Designing an antibody Fv against bacterial translation initiation factor IF-1

Target IF-1: MAQSRNQAIDGVVTEALPNTMFKVELSDGREILATLKGILRRRYVRIFPGDNVKVEMTQYDKDRGRIVFKYRK

Starting design: VH: QVQLVQSGAEVKKPGASVKVSCKASGYTDLNTFMNWMRQAPGQGLEWMGWIFILLAYAKYADKFQGRVTFTLDTSISTAYMELSRLRSDDTAVYYCARDDMSLGTIEYWGQGTLVTVSS VL: DVVMTQSPLSLPVTLGQPASISCRSSQSLMNSLGFNRLHWYLQKPGQSPQLLIYKASNRASGVPDRFSGSGSGTDFTLKISRVEAEDVGVYYCMQDYQTPYTFGQGTKLEIK

Computed backbone of the complex, before any changes:
Amino acid sequence: MAQSRNQAIDGVVTEALPNTMFKVELSDGREILATLKGILRRRYVRIFPGDNVKVEMTQYDKDRGRIVFKYRK
Amino acid sequence: QVQLVQSGAEVKKPGASVKVSCKASGYTDLNTFMNWMRQAPGQGLEWMGWIFILLAYAKYADKFQGRVTFTLDTSISTAYMELSRLRSDDTAVYYCARDDMSLGTIEYWGQGTLVTVSS
Amino acid sequence: DVVMTQSPLSLPVTLGQPASISCRSSQSLMNSLGFNRLHWYLQKPGQSPQLLIYKASNRASGVPDRFSGSGSGTDFTLKISRVEAEDVGVYYCMQDYQTPYTFGQGTKLEIK
């Protein structure tokens, strides 16, 4: 059940990059590149450095993830 | 095994430009950052900015904004830093340095390129 | 900009004795995940900097265990338990918590 295809991991955004990409430090210490999940893009969710996010990793993109949630402060 | 080899030392006059190259070997992943630092003789290190290699997107320290340009030629695994309108206080050793994304910080450094600006 | 302040700037040490270097930042370097974005580099004479410690306390690959890092927030320390001749050089702390990335002034370690 807690396999990589369904796992989400908390992170903090460290940089905003073009093409709705973000540099994210994950709670396990890795730096990865993430894009916004489509629903967040359609809702015009803005992501800034310092934002706390939840990232979904897939078995197909070991070095990439998708931001699926932005935490409120 | 990641190695960064920089171009050779340069002597320039005030007002000129310099372009330093940094060739990478032993890496294949474009999902990383090339940083540029400099070190004036007898002084500490100063970060000039980075370029995100995948998208060729650069971020510059405000001090250098407008005078420095980072570019890439990915066909030869080479990054470039060009500094224009040189002044004598631009005399320094210039370093390229690559992030290691698993460590989450800068790990690999080139050997440095001395740029001397003298009238 | 985050100001990084090292002390001492000059550190003469007898071979085999311990050494300690302090680094203080003008603001906290701890992110919301609890990681301190503070790193230590050694620049040996005539060489490029090399990574010693990342995220305050993690030794980089190949770094001897006589090197250790500690601290959190704004105050950080690098320790060498027994100084060897190969440890001579300038030690820098660096933050990449936010741009521009900034370095301490450097601490020159030399054998007296």

All structures and binding changes here were computed predictions, not observations. Numbering is sequential along each chain; binder residues are marked VH or VL, and all others belong to the target.

The starting design lay across the target's strands. VH Phe33, Trp50, Phe52, Leu54, Leu55 and Tyr57 gathered around a hydrophobic patch formed by target Leu17, Pro18, Met21 and Leu33. VL Arg37 and Lys55 faced an acidic patch, target Glu25 and Glu31, while VL Leu33 and Phe35 rested near target Ser27.

1. The first design carried VH Leu55Trp/Tyr57His and VL Ser32Arg. Originally, the leucine touched target Pro18 and Asn19, the tyrosine covered Leu17 and Pro18, and the serine hydrogen-bonded to Asn52. Predicted binding worsened greatly, so the start remained the parent, the best design so far. No reliable pose emerged, but extra bulk or poorer cover of Pro18 may have contributed.

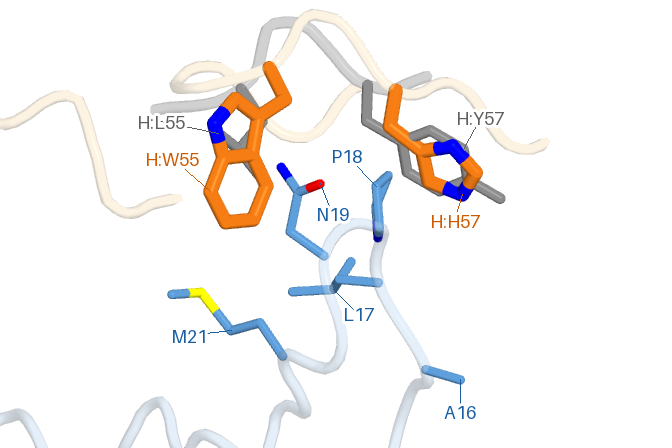
VH Leu55Trp/Tyr57His near target Leu17, Pro18 and Asn19, with old side chains gray, new ones orange and target residues blue. The close-ups each come from a single predicted structure, whose polar contacts are dashed; the discussion ignores those that don't recur across predictions.

2. VH Leu54Gln and VL Arg37Glu replaced a leucine against target Met21 and an arginine salt-bridged to Glu25 and Glu31. Carrying both, the binder was predicted to bind far worse than the parent, which was kept. Its placement was uncertain. A carboxylate facing two glutamates would probably be repelled, although the polar glutamine could also have hurt.

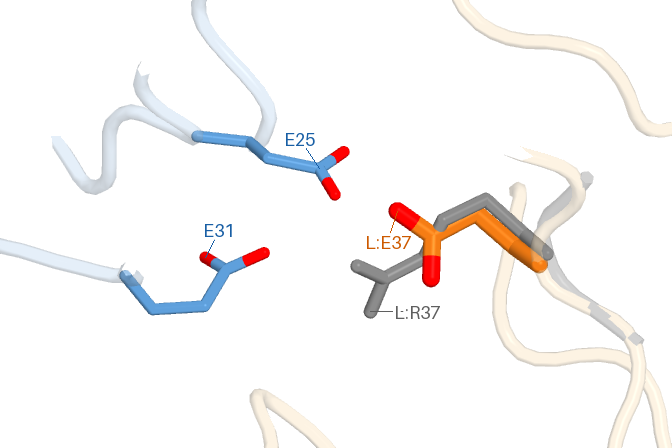
VL Arg37Glu, overlaid on the parent's pose, beside target Glu25 and Glu31.

3. VH Phe33Tyr and VL Arg37Tyr changed a ring lying on target Leu17 and Lys23 and the arginine bridging Glu25 and Glu31. The modelled interaction was far weaker than the parent's, and both swaps were dropped. No contacts could be assigned reliably. Neutral tyrosine cannot replace a salt bridge, which offered one plausible explanation.

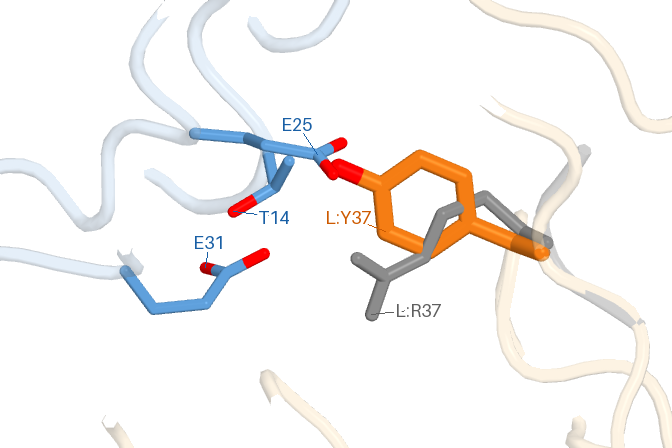
VL Arg37Tyr, overlaid on the parent's pose, near target Thr14, Glu25 and Glu31.

4. VL Phe35His altered the ring resting on target Glu25, Ser27 and Gly29. The prediction was a likely wash, and the parent stayed. Histidine still lay against Glu25 and Ser27, hydrogen-bonding to the former and to the latter's backbone. These bonds perhaps only repaid the lost Gly29 contact and the cost of taking a polar ring out of water.

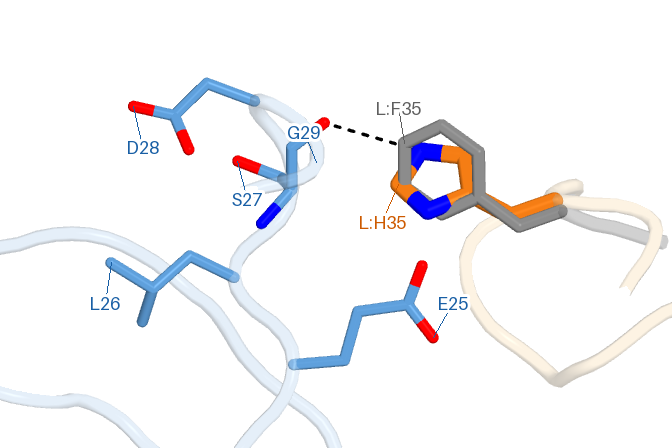
VL Phe35His beside the target stretch from Glu25 to Gly29.

5. VH Trp50Asn came with VL Phe35Lys/Arg37Lys. The tryptophan had covered target Glu15 and Leu17, the phenylalanine had touched Glu25, Ser27 and Gly29, and the arginine had paired with Glu25 and Glu31. In the calculation, this set fell far short of the parent and was discarded. There was no dependable pose. Losing two aromatic surfaces could have been costly, but no swap could be blamed individually.

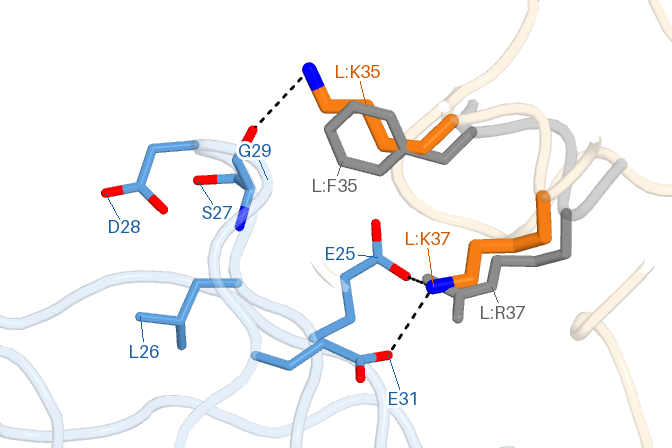
VL Phe35Lys/Arg37Lys near target Glu25, Ser27, Gly29 and Glu31.

6. VH Phe52Gly/Met101Ile changed a ring contacting target Leu17, Met21 and Leu33, and a methionine that lay against Glu31 and shared a backbone hydrogen bond with it. Per the model, the pair probably lowered affinity sharply, so the parent stood. The new contacts were unresolved. Glycine may have left a cavity, while isoleucine, branched near the backbone, may have disturbed the pairing with Glu31.

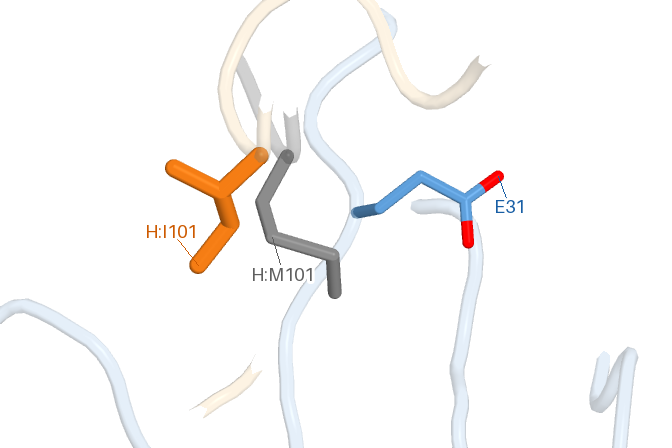
VH Met101Ile, overlaid on the parent's pose, beside target Glu31.

7. VH Phe52Tyr/Ser102Tyr was combined with VL Ser32Asn. The phenylalanine had sat on target Leu17, Met21 and Leu33, the VH serine had grazed Gly29 and Arg30, and the VL serine had bonded to Asn52. Computed binding worsened steeply, and the set was dropped. With no trustworthy pose, the cause stayed open; all three side chains grew, so crowding was possible.

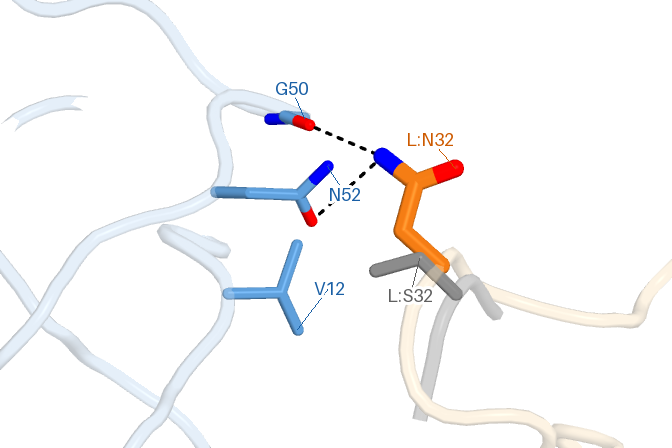
VL Ser32Asn near target Val12, Gly50 and Asn52.

8. VH Phe52Leu alone replaced the ring on target Leu17, Met21 and Leu33. Carrying it, the binder was predicted to bind better and became the new parent. Leucine kept Leu17 and Leu33 but gave up Met21. Nearby, VH Phe33 gained contact with target Leu33 and VH Asn31 settled against Arg64, while VH Leu55 left Asn19. A smaller hydrophobic side chain apparently let its neighbours fit more closely.

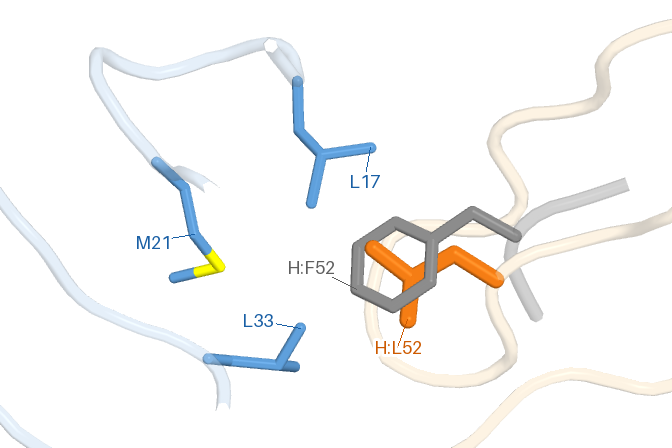
VH Phe52Leu among target Leu17, Met21 and Leu33.

9. VH Phe33Trp/Leu54Phe enlarged a ring touching target Lys23 and Leu33 and a leucine touching Met21. The modelled interaction was weaker than the parent's, and neither swap was kept. Tryptophan contacted Lys23 and Glu31, and phenylalanine spread across Met21, Leu33 and Arg64. However, VH positions 33 and 52 both lost target Leu33, suggesting that the added bulk displaced useful packing.

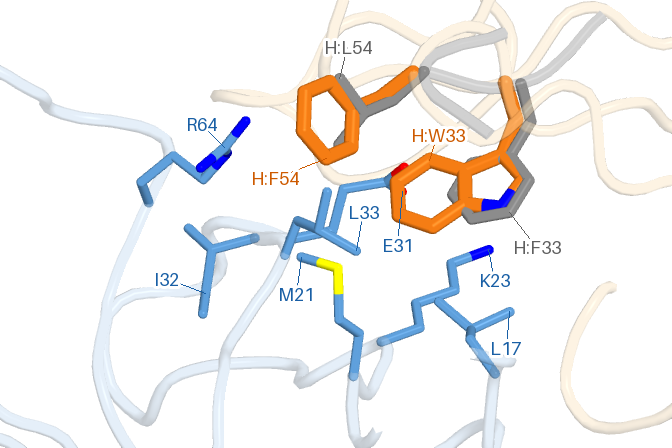
VH Phe33Trp/Leu54Phe near target Met21, Lys23, Glu31, Leu33 and Arg64.

10. VH Leu52Trp and VL Tyr101Gln replaced the leucine on target Leu17 and Leu33 and a tyrosine that just brushed Lys23. The prediction was a likely setback, leaving the parent in place. Tryptophan reached Leu17, Pro18, Met21 and Leu33, while glutamine made no lasting contact. VH Asn31 lost Arg64 and VH Leu54 lost Met21, so the large ring may have gained its contacts at its neighbours' expense.

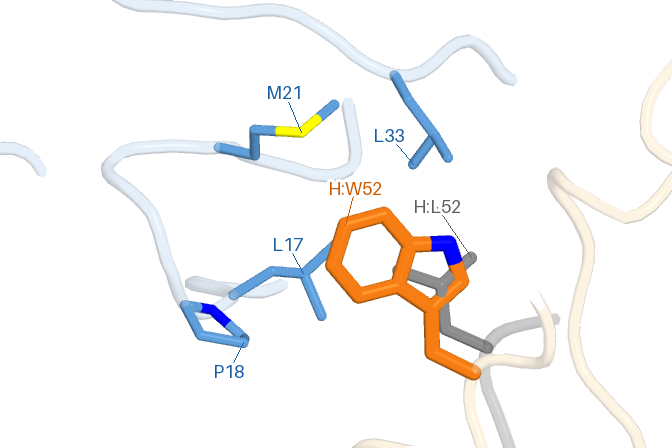
VH Leu52Trp among target Leu17, Pro18, Met21 and Leu33.

11. VL Leu33Arg changed a leucine nestled among target Gly11, Val12, Glu25, Leu26 and Ser27. It underperformed the parent in the calculation and was set aside. Arginine formed a salt bridge with Asp10 but retained only Val12 of the old contacts, and VH Asp99 lost its bridge to Lys23. The new charge pair probably could not compensate for leucine's snug fit.

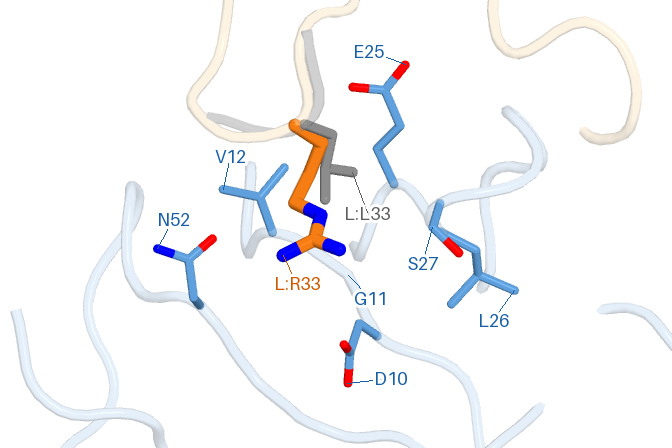
VL Leu33Arg near target Asp10, Val12, Glu25 and Ser27.

12. VL Lys55Tyr replaced a lysine that salt-bridged to target Glu25 and hydrogen-bonded to the Gly29 backbone. Per the model, it probably cut affinity severely, and lysine was retained. Although no convincing pose was found, this single swap suggested that a positive charge mattered here, or that a rigid ring could not fit.

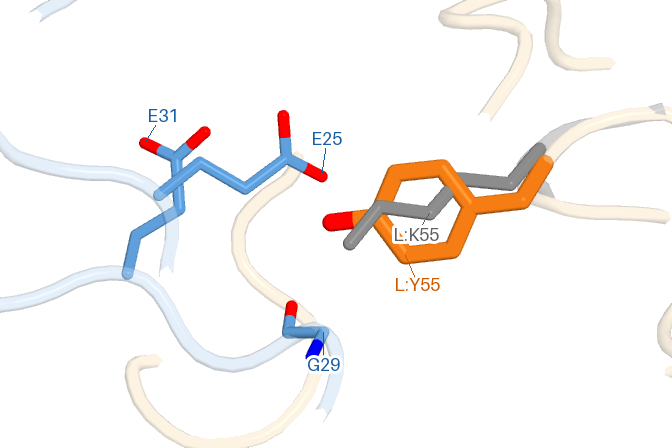
VL Lys55Tyr, overlaid on the parent's pose, near target Glu25, Gly29 and Glu31.

13. VH Leu52Thr/Leu55Met/Ser102Tyr changed, respectively, contacts with target Leu17 and Leu33, a contact with Pro18, and glancing contacts with Gly29, Arg30 and Lys62. Predicted binding worsened, so the parent stayed. Threonine kept only Leu33, methionine moved onto Met21 and Leu33, and tyrosine met Arg30. VH Asn31 traded Arg64 for bonds to the target backbone, and VH Leu54 lost Met21. Reduced cover of Leu17 and Pro18 may have outweighed the gains.

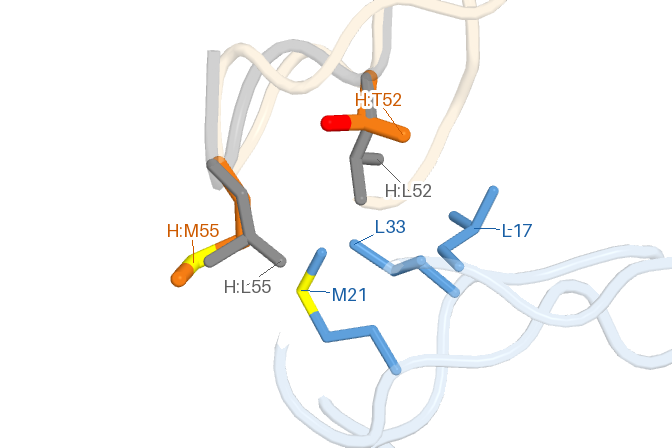
VH Leu52Thr/Leu55Met near target Leu17, Met21 and Leu33, with the parent overlaid on the new pose.

14. VH Phe33Leu/Met101Ile came with VL Arg37Gln. The phenylalanine had touched target Lys23 and Leu33, the methionine Glu31 and Ile32, and the arginine Glu25 and Glu31. Carrying these, the binder was expected to bind far worse than the parent and was discarded. It could not be placed reliably. Lost positive charge and isoleucine's branching were again plausible causes, neither tested alone.

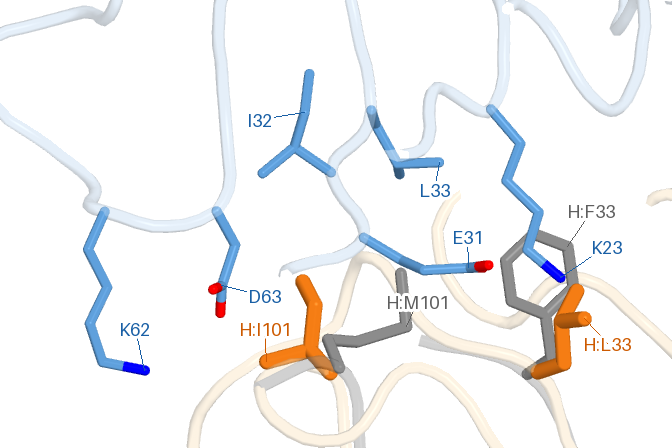
VH Phe33Leu/Met101Ile, overlaid on the parent's pose, near target Lys23, Glu31, Ile32 and Leu33.

15. VH Asp29Ser and VL Arg37Lys replaced an aspartate close to target Asp63 and the arginine bridging Glu25 and Glu31. The modelled interaction was stronger, making this design the parent. Serine hydrogen-bonded to Asp63, as did VH Asn31, and lysine preserved both salt bridges, although VH Asp99 lost its bridge to Lys23. Exchanging repulsion for a hydrogen bond plausibly helped, but the two swaps' contributions were not separated.

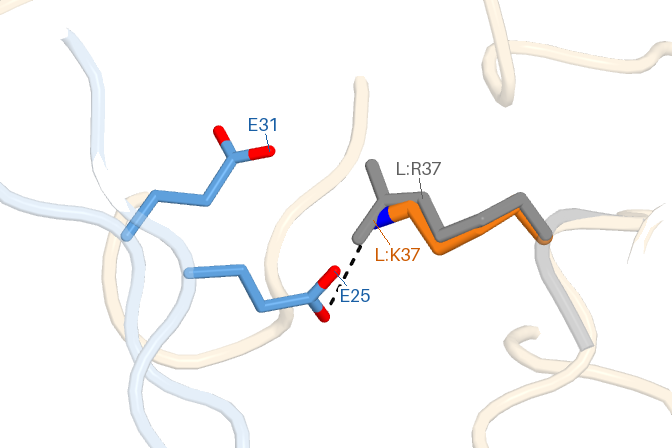
VL Arg37Lys beside target Glu25 and Glu31.

16. VH Asp100Asn/Ser102Ala/Thr105Val altered the third VH binding loop, where the serine skimmed target Gly29 and Arg30 and the other two made no persistent contact. The prediction was a likely improvement, and all three were kept. Alanine skimmed the same residues and the others still made no stable contact, so the contacts did not explain the gain.

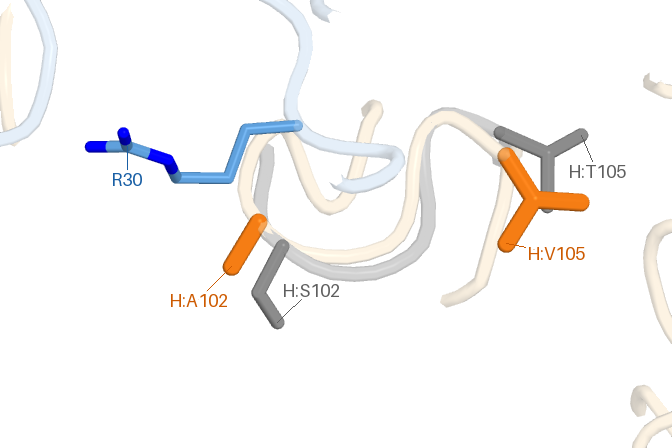
VH Ser102Ala/Thr105Val with target Arg30.

Design 16 was the best overall, with far better predicted binding than the start. It carried VH Asp29Ser/Phe52Leu/Asp100Asn/Ser102Ala/Thr105Val and VL Arg37Lys.

Final design: VH: QVQLVQSGAEVKKPGASVKVSCKASGYTSLNTFMNWMRQAPGQGLEWMGWILILLAYAKYADKFQGRVTFTLDTSISTAYMELSRLRSDDTAVYYCARDNMALGVIEYWGQGTLVTVSS VL: DVVMTQSPLSLPVTLGQPASISCRSSQSLMNSLGFNKLHWYLQKPGQSPQLLIYKASNRASGVPDRFSGSGSGTDFTLKISRVEAEDVGVYYCMQDYQTPYTFGQGTKLEIK

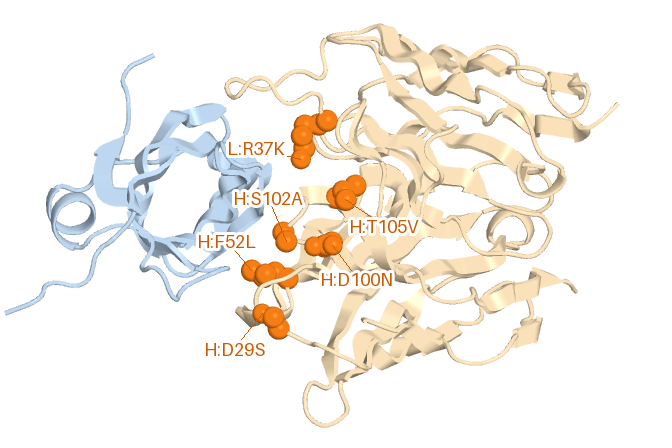
The final complex, with the target pale blue, the binder pale orange and side chains differing from the start as orange spheres.

On the target's hydrophobic patch, the predictions favored fit over size. Leucine suited VH 52 better than phenylalanine, while glycine, threonine, tyrosine and tryptophan appeared only in poorer combinations. Around it, the best design retained aromatic VH Phe33, Trp50 and Tyr57 and aliphatic VH Leu54 and Leu55. VL 33 favored leucine over arginine, and VL 35 accepted phenylalanine or histidine.

Opposite the target's acids, the predictions favored positive or neutral hydrogen-bonding partners: lysine at VL 55 and lysine or arginine at VL 37 for the Glu25 and Glu31 patch, and VH Ser29 and Asn31 for target Asp63. The best design also preserved the VH Lys59 salt bridge to Glu15 and the VH Met101 backbone bond to Glu31. The predictions argued against removing positive charge from the acidic patch, trading close packing for a lone salt bridge, and crowding the hydrophobic patch with larger rings.